The surface this nanobody covers on its target, a DUF6968 domain-containing protein from Alphaproteobacteria, is mostly helical, bordered by strand residues and a loop. Every structure and binding outcome described here is computed, and none has been measured.

The target sequence is: MAVSFVQRTFSVDGAEVTCRFFLPEPEQGGHFQCRYEIAWPEGSRFRKAYAVDEVQALLLAMQMAHAELLSERENNGRQVLWLDQRSLGLPIANSIRDLDPGSSF

The starting nanobody, numbered sequentially rather than by an antibody scheme, is: EVQLVESGGGLVQPGGSLTLSCAASGFDFEDALVAWYRQAPGKKRELVAGILFADLKKYMDSVKGRFTISRDNAKNSVYLQMNSLRAEDTAVYYCATAGFPGFLDFGPDPDLWGQGTLVTVSS

The two are predicted to dock like this:
């Protein structure tokens, strides 16, 4: 399958769920996109972040993936863990920091 | 052009209910960050409730359990259901959306605001 730039595997209700981030790519107008995949048990989903440079695109993609994982916890009652802990070790948006208070970035 | 239009404000007694609506035009409301703010006379505008990416919802502490924010993508609208209203909820309520790059966060400066709708809670 496609090779990611970086990835992390989470546990979702005991199932392994791998989140893959791909290299940021330039877009029209001088902006960048960063694609990511979350391989949910019900089927993989791909999304992308848009930003003004490569770093912002990657950071935003990681924040978006973090929000999606936390949404499964909040909206669907799933147990979402990384290394058997609730903190997921991804960048977190300030507006949702209370949903992963152990996040350090 | 891009617009947000609030409606549903009015006069209501304490303990009553109101539903505020925010209709968007000129952009895709799906996955947009949309929030309700309010401003009482002489006070700073404050975030009341918001819908974030991945349908995460945020509420200020004083409205948790009383207010519910929801989204209807087919009508390109967001709603604020306000129950158990109190005098302190009296304010002009504004719908707002974050622009890029604030896609995941409501800052103190959302890019687009509606005109506001007045809610008065009085005996």
């Amino acid at each position: 399958m496609a090779v990611s730039f970086v990835q992390r595997t989470f546990s979702v209700d005991g199932a392994e769920v791998t989140c893959r981030f791909f290299l940021p790519e330039p877009e029209q107008g001088g902006h960048f996109q960063c694609r990511y995949e979350i391989a949910w048990p019900e089927g993989s989903r791909f999304r992308k972040a848009y930003a003004v440079d490569e770093v912002q695109a990657l950071l935003l993609a990681m924040q978006m993936a973090h929000a999606e994982l936390l949404s499964e916890r909040e909206n669907n009652g799933r147990q979402v863990l990384w290394l058997d802990q609730r903190s997921l070790g991804l960048p977190i948006a300030n507006s949702i920091r209370d949903l992963d208070p152990g996040s350090s970035f | 052009e891009v617009q947000l239009v609030e409606s549903g404000g009015g006069l209501v007694q304490p303990g009553g209910s109101l539903t505020l609506s925010c209709a968007a035009s000129g952009f895709d409301f799906e996955d947009a960050l949309v929030a309700w703010y309010r401003q009482a006379p002489g006070k700073k505008r404050e975030l009341v409730a918001g819908i974030l990416f991945a349908d995460l919802k945020k509420y200020m502490d004083s409205v948790k359990g009383r207010f519910t924010i929801s989204r209807d993508n087919a009508k390109n609208s967001v709603y604020l259901q306000m129950n158990s209203l109190r005098a302190e909820d009296t304010a002009v309520y504004y719908c707002a959306t974050a622009g890029f790059p604030g896609f995941l966060d409501f800052g103190p400066d959302p890019d687009l605001w509606g005109q506001g709708t007045l809610v008065t809670v009085s005996s």

At the outset, the binder's CDR2 lies along the target helix that carries Met64, Ala67, Glu68 and Ser71. In CDR3, Leu104 and Asp105 meet the target loop around Ser95, while Asp31 in CDR1 forms a salt bridge with target Arg47. Each design adds substitutions to the best binder so far, called the incumbent.

Introduce Pro101Ile in CDR3 and what you get is no real shift in predicted binding. The proline has no lasting contact with the target, whereas isoleucine rests against target His31, Tyr50 and Ala51. Touching more surface need not mean a net gain, and the starting design remains the incumbent.

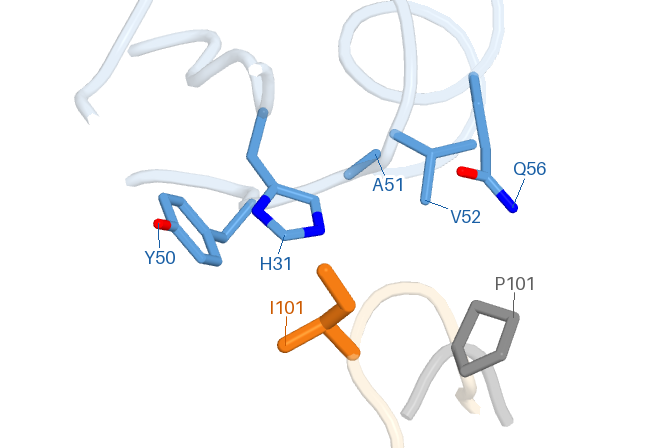
Pro101Ile is shown near target His31, Tyr50 and Ala51, with the old side chain gray, the new one orange and target residues blue. In every panel, a dashed line is a polar contact in that particular model; only those that persist from model to model count as bonds in the text.

Carrying Phe103Ile/Asp105Trp in CDR3, the nanobody is predicted to bind more weakly than the incumbent. Neither residue at 103 holds a contact. Tryptophan reaches target Gln63, Ala67 and Ile96 but gives up the aspartate's hydrogen bonds to target Asn94 and Ser95, and binder Leu104 loses some packing. The lost hydrogen bonds are a plausible cause, though the substitutions cannot be judged separately. Both are dropped.

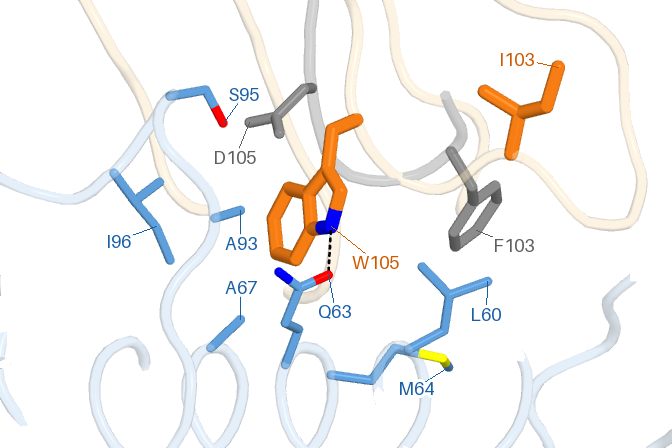
Phe103Ile/Asp105Trp is shown with target Gln63, Ala67, Ala93, Ser95 and Ile96.

What Phe53Lys does to predicted binding is reduce it sharply. The CDR2 phenylalanine lies against target Arg47, Met64 and Glu68, whose side chains all offer nonpolar surface to a ring. Lysine would replace that broad face with a flexible chain and put a positive charge near the target arginine. This is only an inference, since the variant cannot be placed reliably on the target. Phe53 stays.

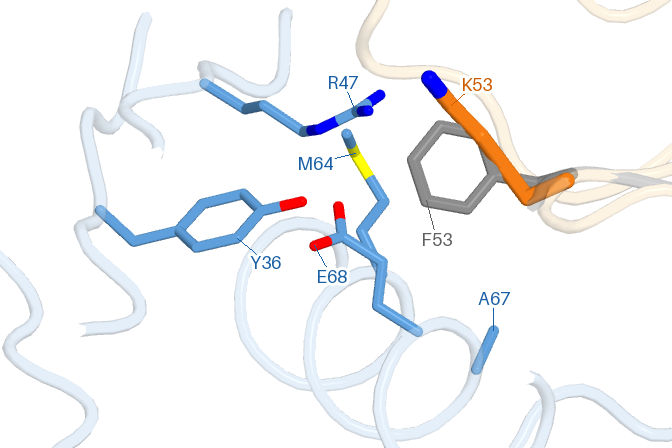
Phe53Lys is shown among target Tyr36, Arg47, Met64, Ala67 and Glu68.

Here Asp105Glu keeps modelled binding about steady. The longer side chain still hydrogen-bonds to the backbone of target Asn94 and lies against Ser95, although the hydrogen bonding to Ser95 and the contact with Ala93 disappear. Keeping a carboxylate at this target loop may matter more than its exact arrangement. The incumbent is unchanged.

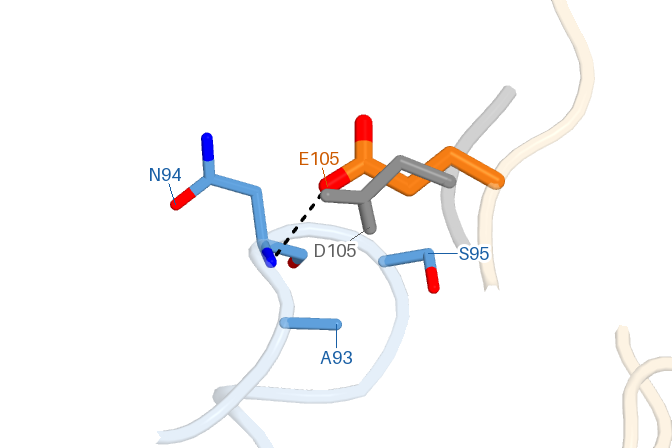
Asp105Glu is shown beside target Ala93, Asn94 and Ser95.

Consider Lys58Arg/Phe100Pro. Relative to the incumbent, predicted affinity is raised. In CDR2, Lys58 hydrogen-bonds to the backbone of target Ser95, while arginine forms a salt bridge with target Asp98 and leans on Leu99. Position 100 in CDR3 has no stable contact either way, though proline could stiffen the loop. The arginine offers the more visible explanation, but the gain belongs to the pair, and both are carried forward.

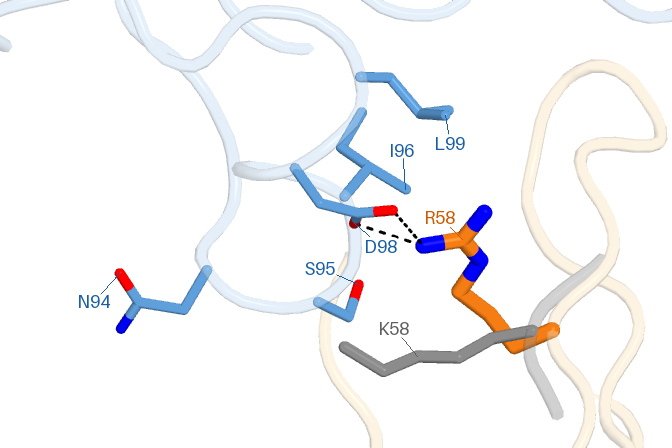
Lys58Arg is shown with target Ser95, Asp98 and Leu99.

Introduce Gly102Asn and the result is an improvement in computed binding. This CDR3 glycine only grazes target Leu60, and asparagine finds no regular partner on the target, so the contacts do not explain the gain. Asn102 joins the incumbent.

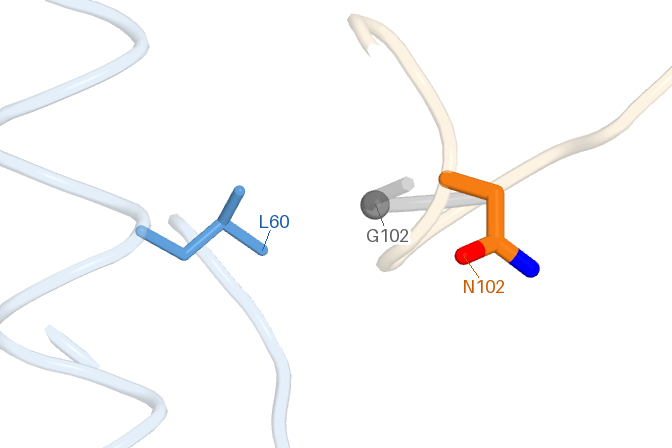
Gly102Asn is shown near target Leu60.

With Leu52Thr in CDR2, the binder is expected to be weaker than the incumbent. Leucine just brushes target Ser95 and Ile96, and threonine loses even that. Binder Phe53, Ala54 and Leu56 gain packing on the target helix, yet this does not compensate. Leucine may help support the shape of the binding surface, and it is retained.

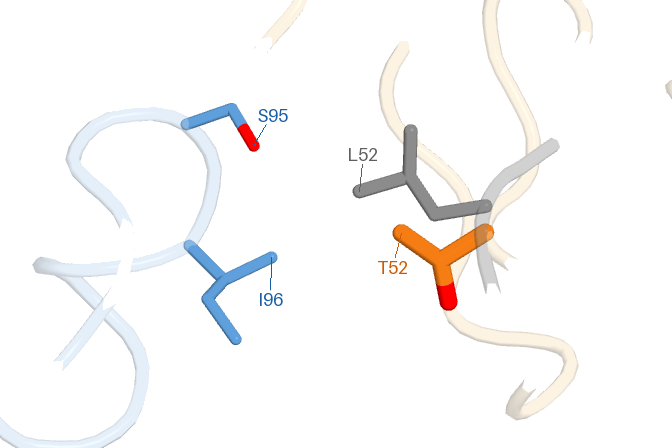
Leu52Thr is shown beside target Ser95 and Ile96.

What Asp55Asn does to predicted binding is essentially nothing. This CDR2 residue hydrogen-bonds to target Asn75 through its own backbone, and asparagine does the same. The side chains are nearly identical in shape, which suggests that the negative charge is dispensable. The incumbent keeps Asp55.

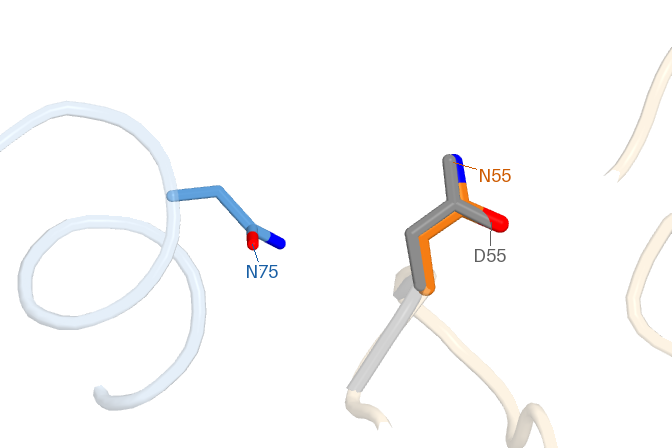
Asp55Asn is shown next to target Asn75.

Here Arg58Leu greatly lowers modelled binding. In the incumbent, the arginine pairs with target Asp98, rests on Leu99 and also hydrogen-bonds to the backbone of Ser95. Leucine, shorter and uncharged, merely lies against that serine, and binder Leu104 leaves target Ala67. The site appears to favor a long, positively charged hydrogen-bond donor, so Arg58 stays.

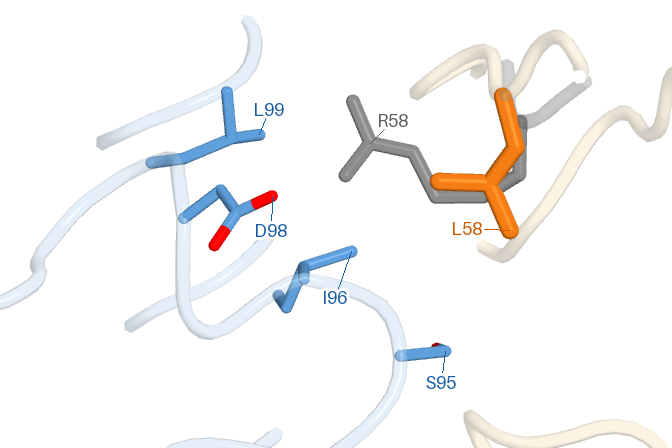
Arg58Leu is shown with target Ser95, Ile96, Asp98 and Leu99.

Consider Asp55Gln. Predicted affinity falls below the incumbent's. The backbone hydrogen bond to target Asn75 survives, but binder Arg58 loses its bond to target Ser95, and target Ala67 contacts binder Phe53 in place of Leu104. Since asparagine is tolerated, the extra length is a likelier cause than the missing charge. The substitution is set aside.

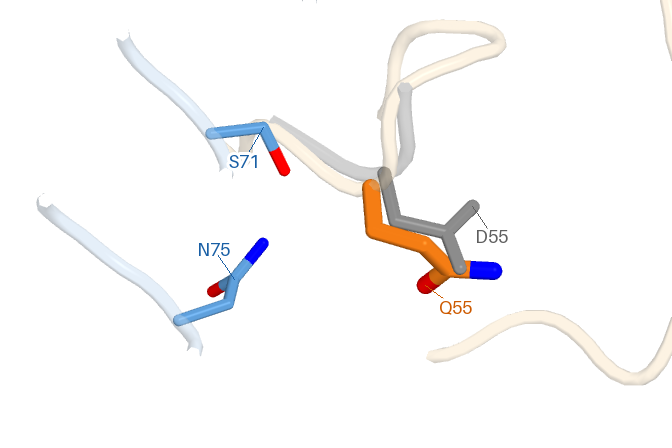
Asp55Gln is shown near target Ser71 and Asn75.

Introduce Leu56Ser and you get a steep decline in predicted binding. This CDR2 leucine nestles among target Ala67, Ser71, Glu74, Ile96 and Leu99, linking the helix to the loop region. Small, polar serine only skims that site, probably leaving hydrophobic surface uncovered. A new salt bridge from binder Arg58 to target Glu74 does not make up the loss, and Leu56 is kept.

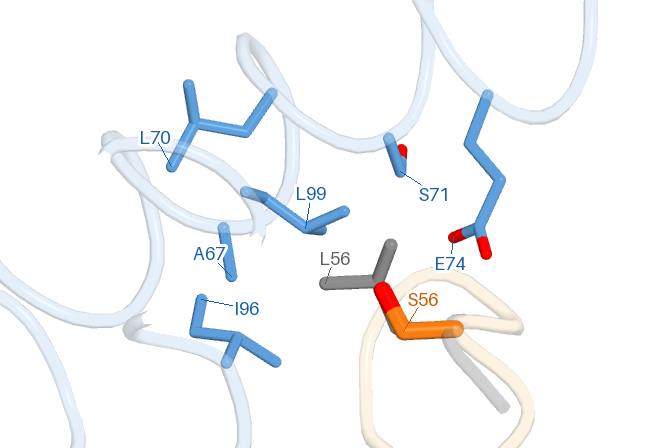
Leu56Ser is shown among target Ala67, Ser71, Glu74, Ile96 and Leu99.

Carrying Arg58Thr, the nanobody is modelled as a weaker binder than the incumbent. Threonine scarcely reaches target Ser95 and loses Asp98 and Leu99 altogether. The salt bridge between binder Asp31 and target Arg47 also goes. The penalty is smaller than with leucine, but a short polar group seems no replacement for arginine's reach and charge. The incumbent stands.

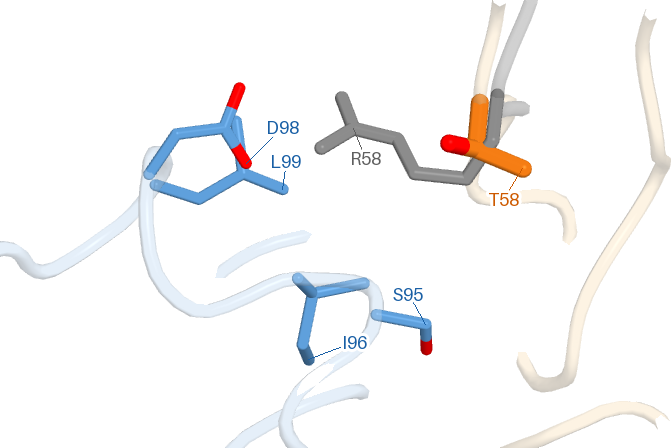
Arg58Thr is shown with target Ser95, Ile96, Asp98 and Leu99.

What Pro110Tyr does to computed binding is improve it. Neither residue at this CDR3 position stays in contact with the target, so the effect is presumably indirect, perhaps through a change in loop shape. Binder Phe106 gains a backbone hydrogen bond to target Ser95, and binder Phe53 and Ala54 settle against target Ala67. Meanwhile, binder Leu104 withdraws from target Met64, Ala67 and Ala93. Tyr110 is carried forward.

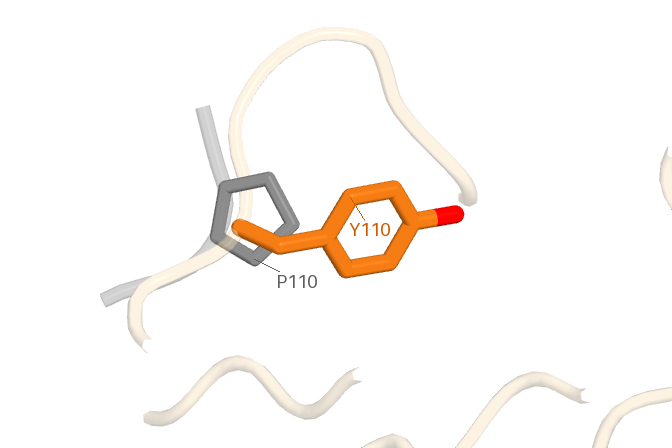
Pro110Tyr is shown with no target residue close enough to be drawn.

Here Phe29Ile/Asp55Gly lowers predicted binding. Position 29 in CDR1 has no persistent target contact before or after, and glycine preserves the backbone hydrogen bond to target Asn75. Binder Phe53, however, slips off target Ala67. Glycine might loosen CDR2, or isoleucine might disturb the nanobody's own packing, and this design cannot distinguish the two. Neither is adopted.

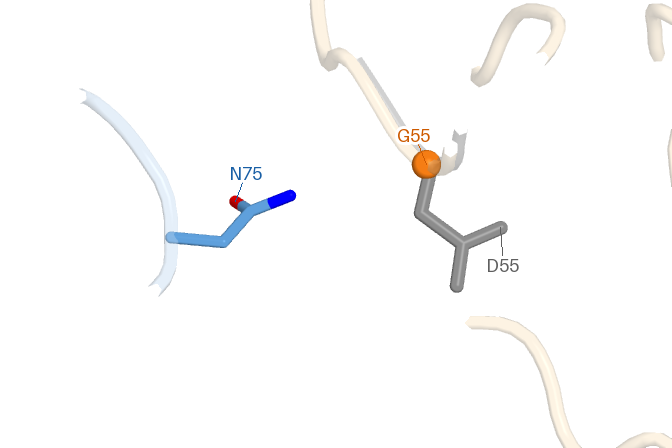
Asp55Gly is shown next to target Asn75.

Consider Pro101Ile again, now on the current incumbent. Its predicted affinity is lowered. Proline lightly touches target Leu60, while isoleucine lies against target Tyr50. Binder Leu104 regains packing, but binder Phe53 and Ala54 lose target Ala67, and binder Asp105 loses target Ala93. A substitution that is neutral in the starting design is costly here, possibly because CDR3 has changed around it. Pro101 remains.

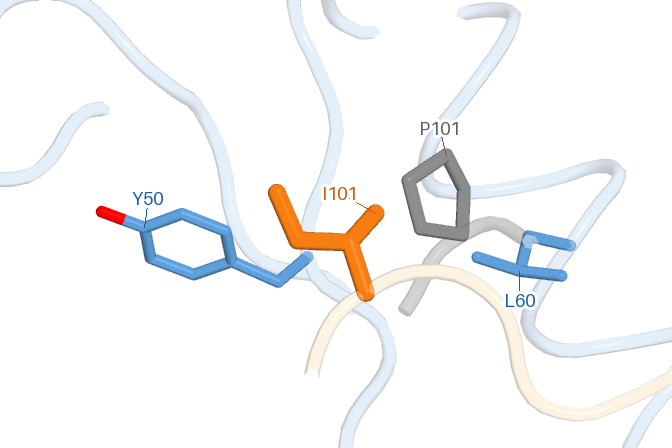
Pro101Ile is shown near target Tyr50 and Leu60.

Introduce Phe53His/Pro101Met and what follows is a decline in modelled binding. Histidine keeps much of the ring packing and hydrogen-bonds to the backbone of target Met64, but loses Ala67. Methionine spreads over target His31, Tyr50, Ala51 and Val52. At target Ser95, hydrogen bonding from binder Asp105 is reduced and that from Phe106 is lost, although binder Leu104 gains a backbone bond. Either substitution could be responsible, and both are dropped.

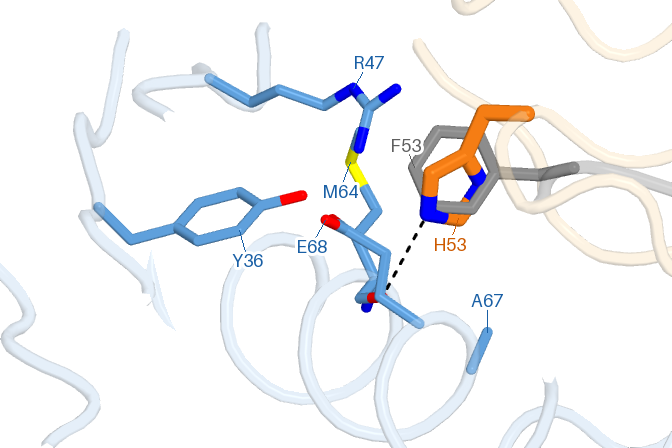
Phe53His is shown among target Tyr36, Arg47, Met64, Ala67 and Glu68.

The best design overall carries Lys58Arg/Phe100Pro/Gly102Asn/Pro110Tyr. It is predicted to bind far better than the starting nanobody, and its interface is modelled with confidence.

Its sequence is: EVQLVESGGGLVQPGGSLTLSCAASGFDFEDALVAWYRQAPGKKRELVAGILFADLKRYMDSVKGRFTISRDNAKNSVYLQMNSLRAEDTAVYYCATAGPPNFLDFGPDYDLWGQGTLVTVSS

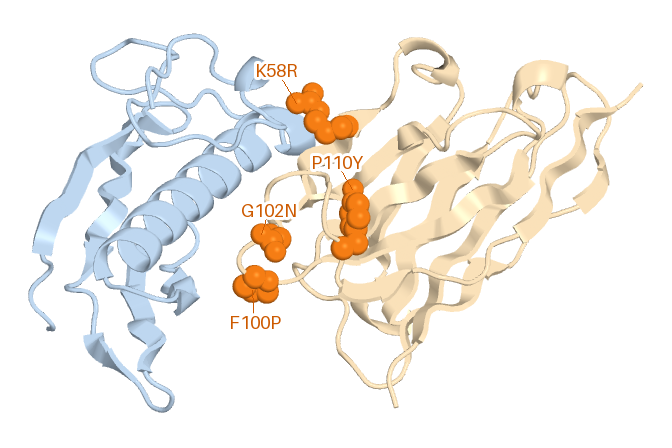
The whole final complex is shown with the target pale blue, the binder pale orange and the side chains that differ from the start as orange spheres.

Against this target, the predictions favor a binder anchored by CDR2. Position 53 suits a nonpolar aromatic ring against target Arg47, Met64 and Glu68. Position 56 suits a hydrophobic side chain such as leucine, filling the space by target Ala67, Ile96 and Leu99. Position 58 suits a long, positive side chain, with arginine reaching target Asp98. Alongside these, the binder fares best with leucine at 52 and aspartate or asparagine at 55.

In CDR3, the predictions favor a carboxylate at 105, facing the backbone of the target loop at Asn94 and Ser95. They also favor binder Asn102 and Tyr110, and Pro100 in combination with Arg58, although these CDR3 residues hold no direct contact. They argue most strongly against lysine at 53, serine at 56 and leucine at 58, and they offer no support for larger hydrophobic side chains at 101 that simply touch more of the target.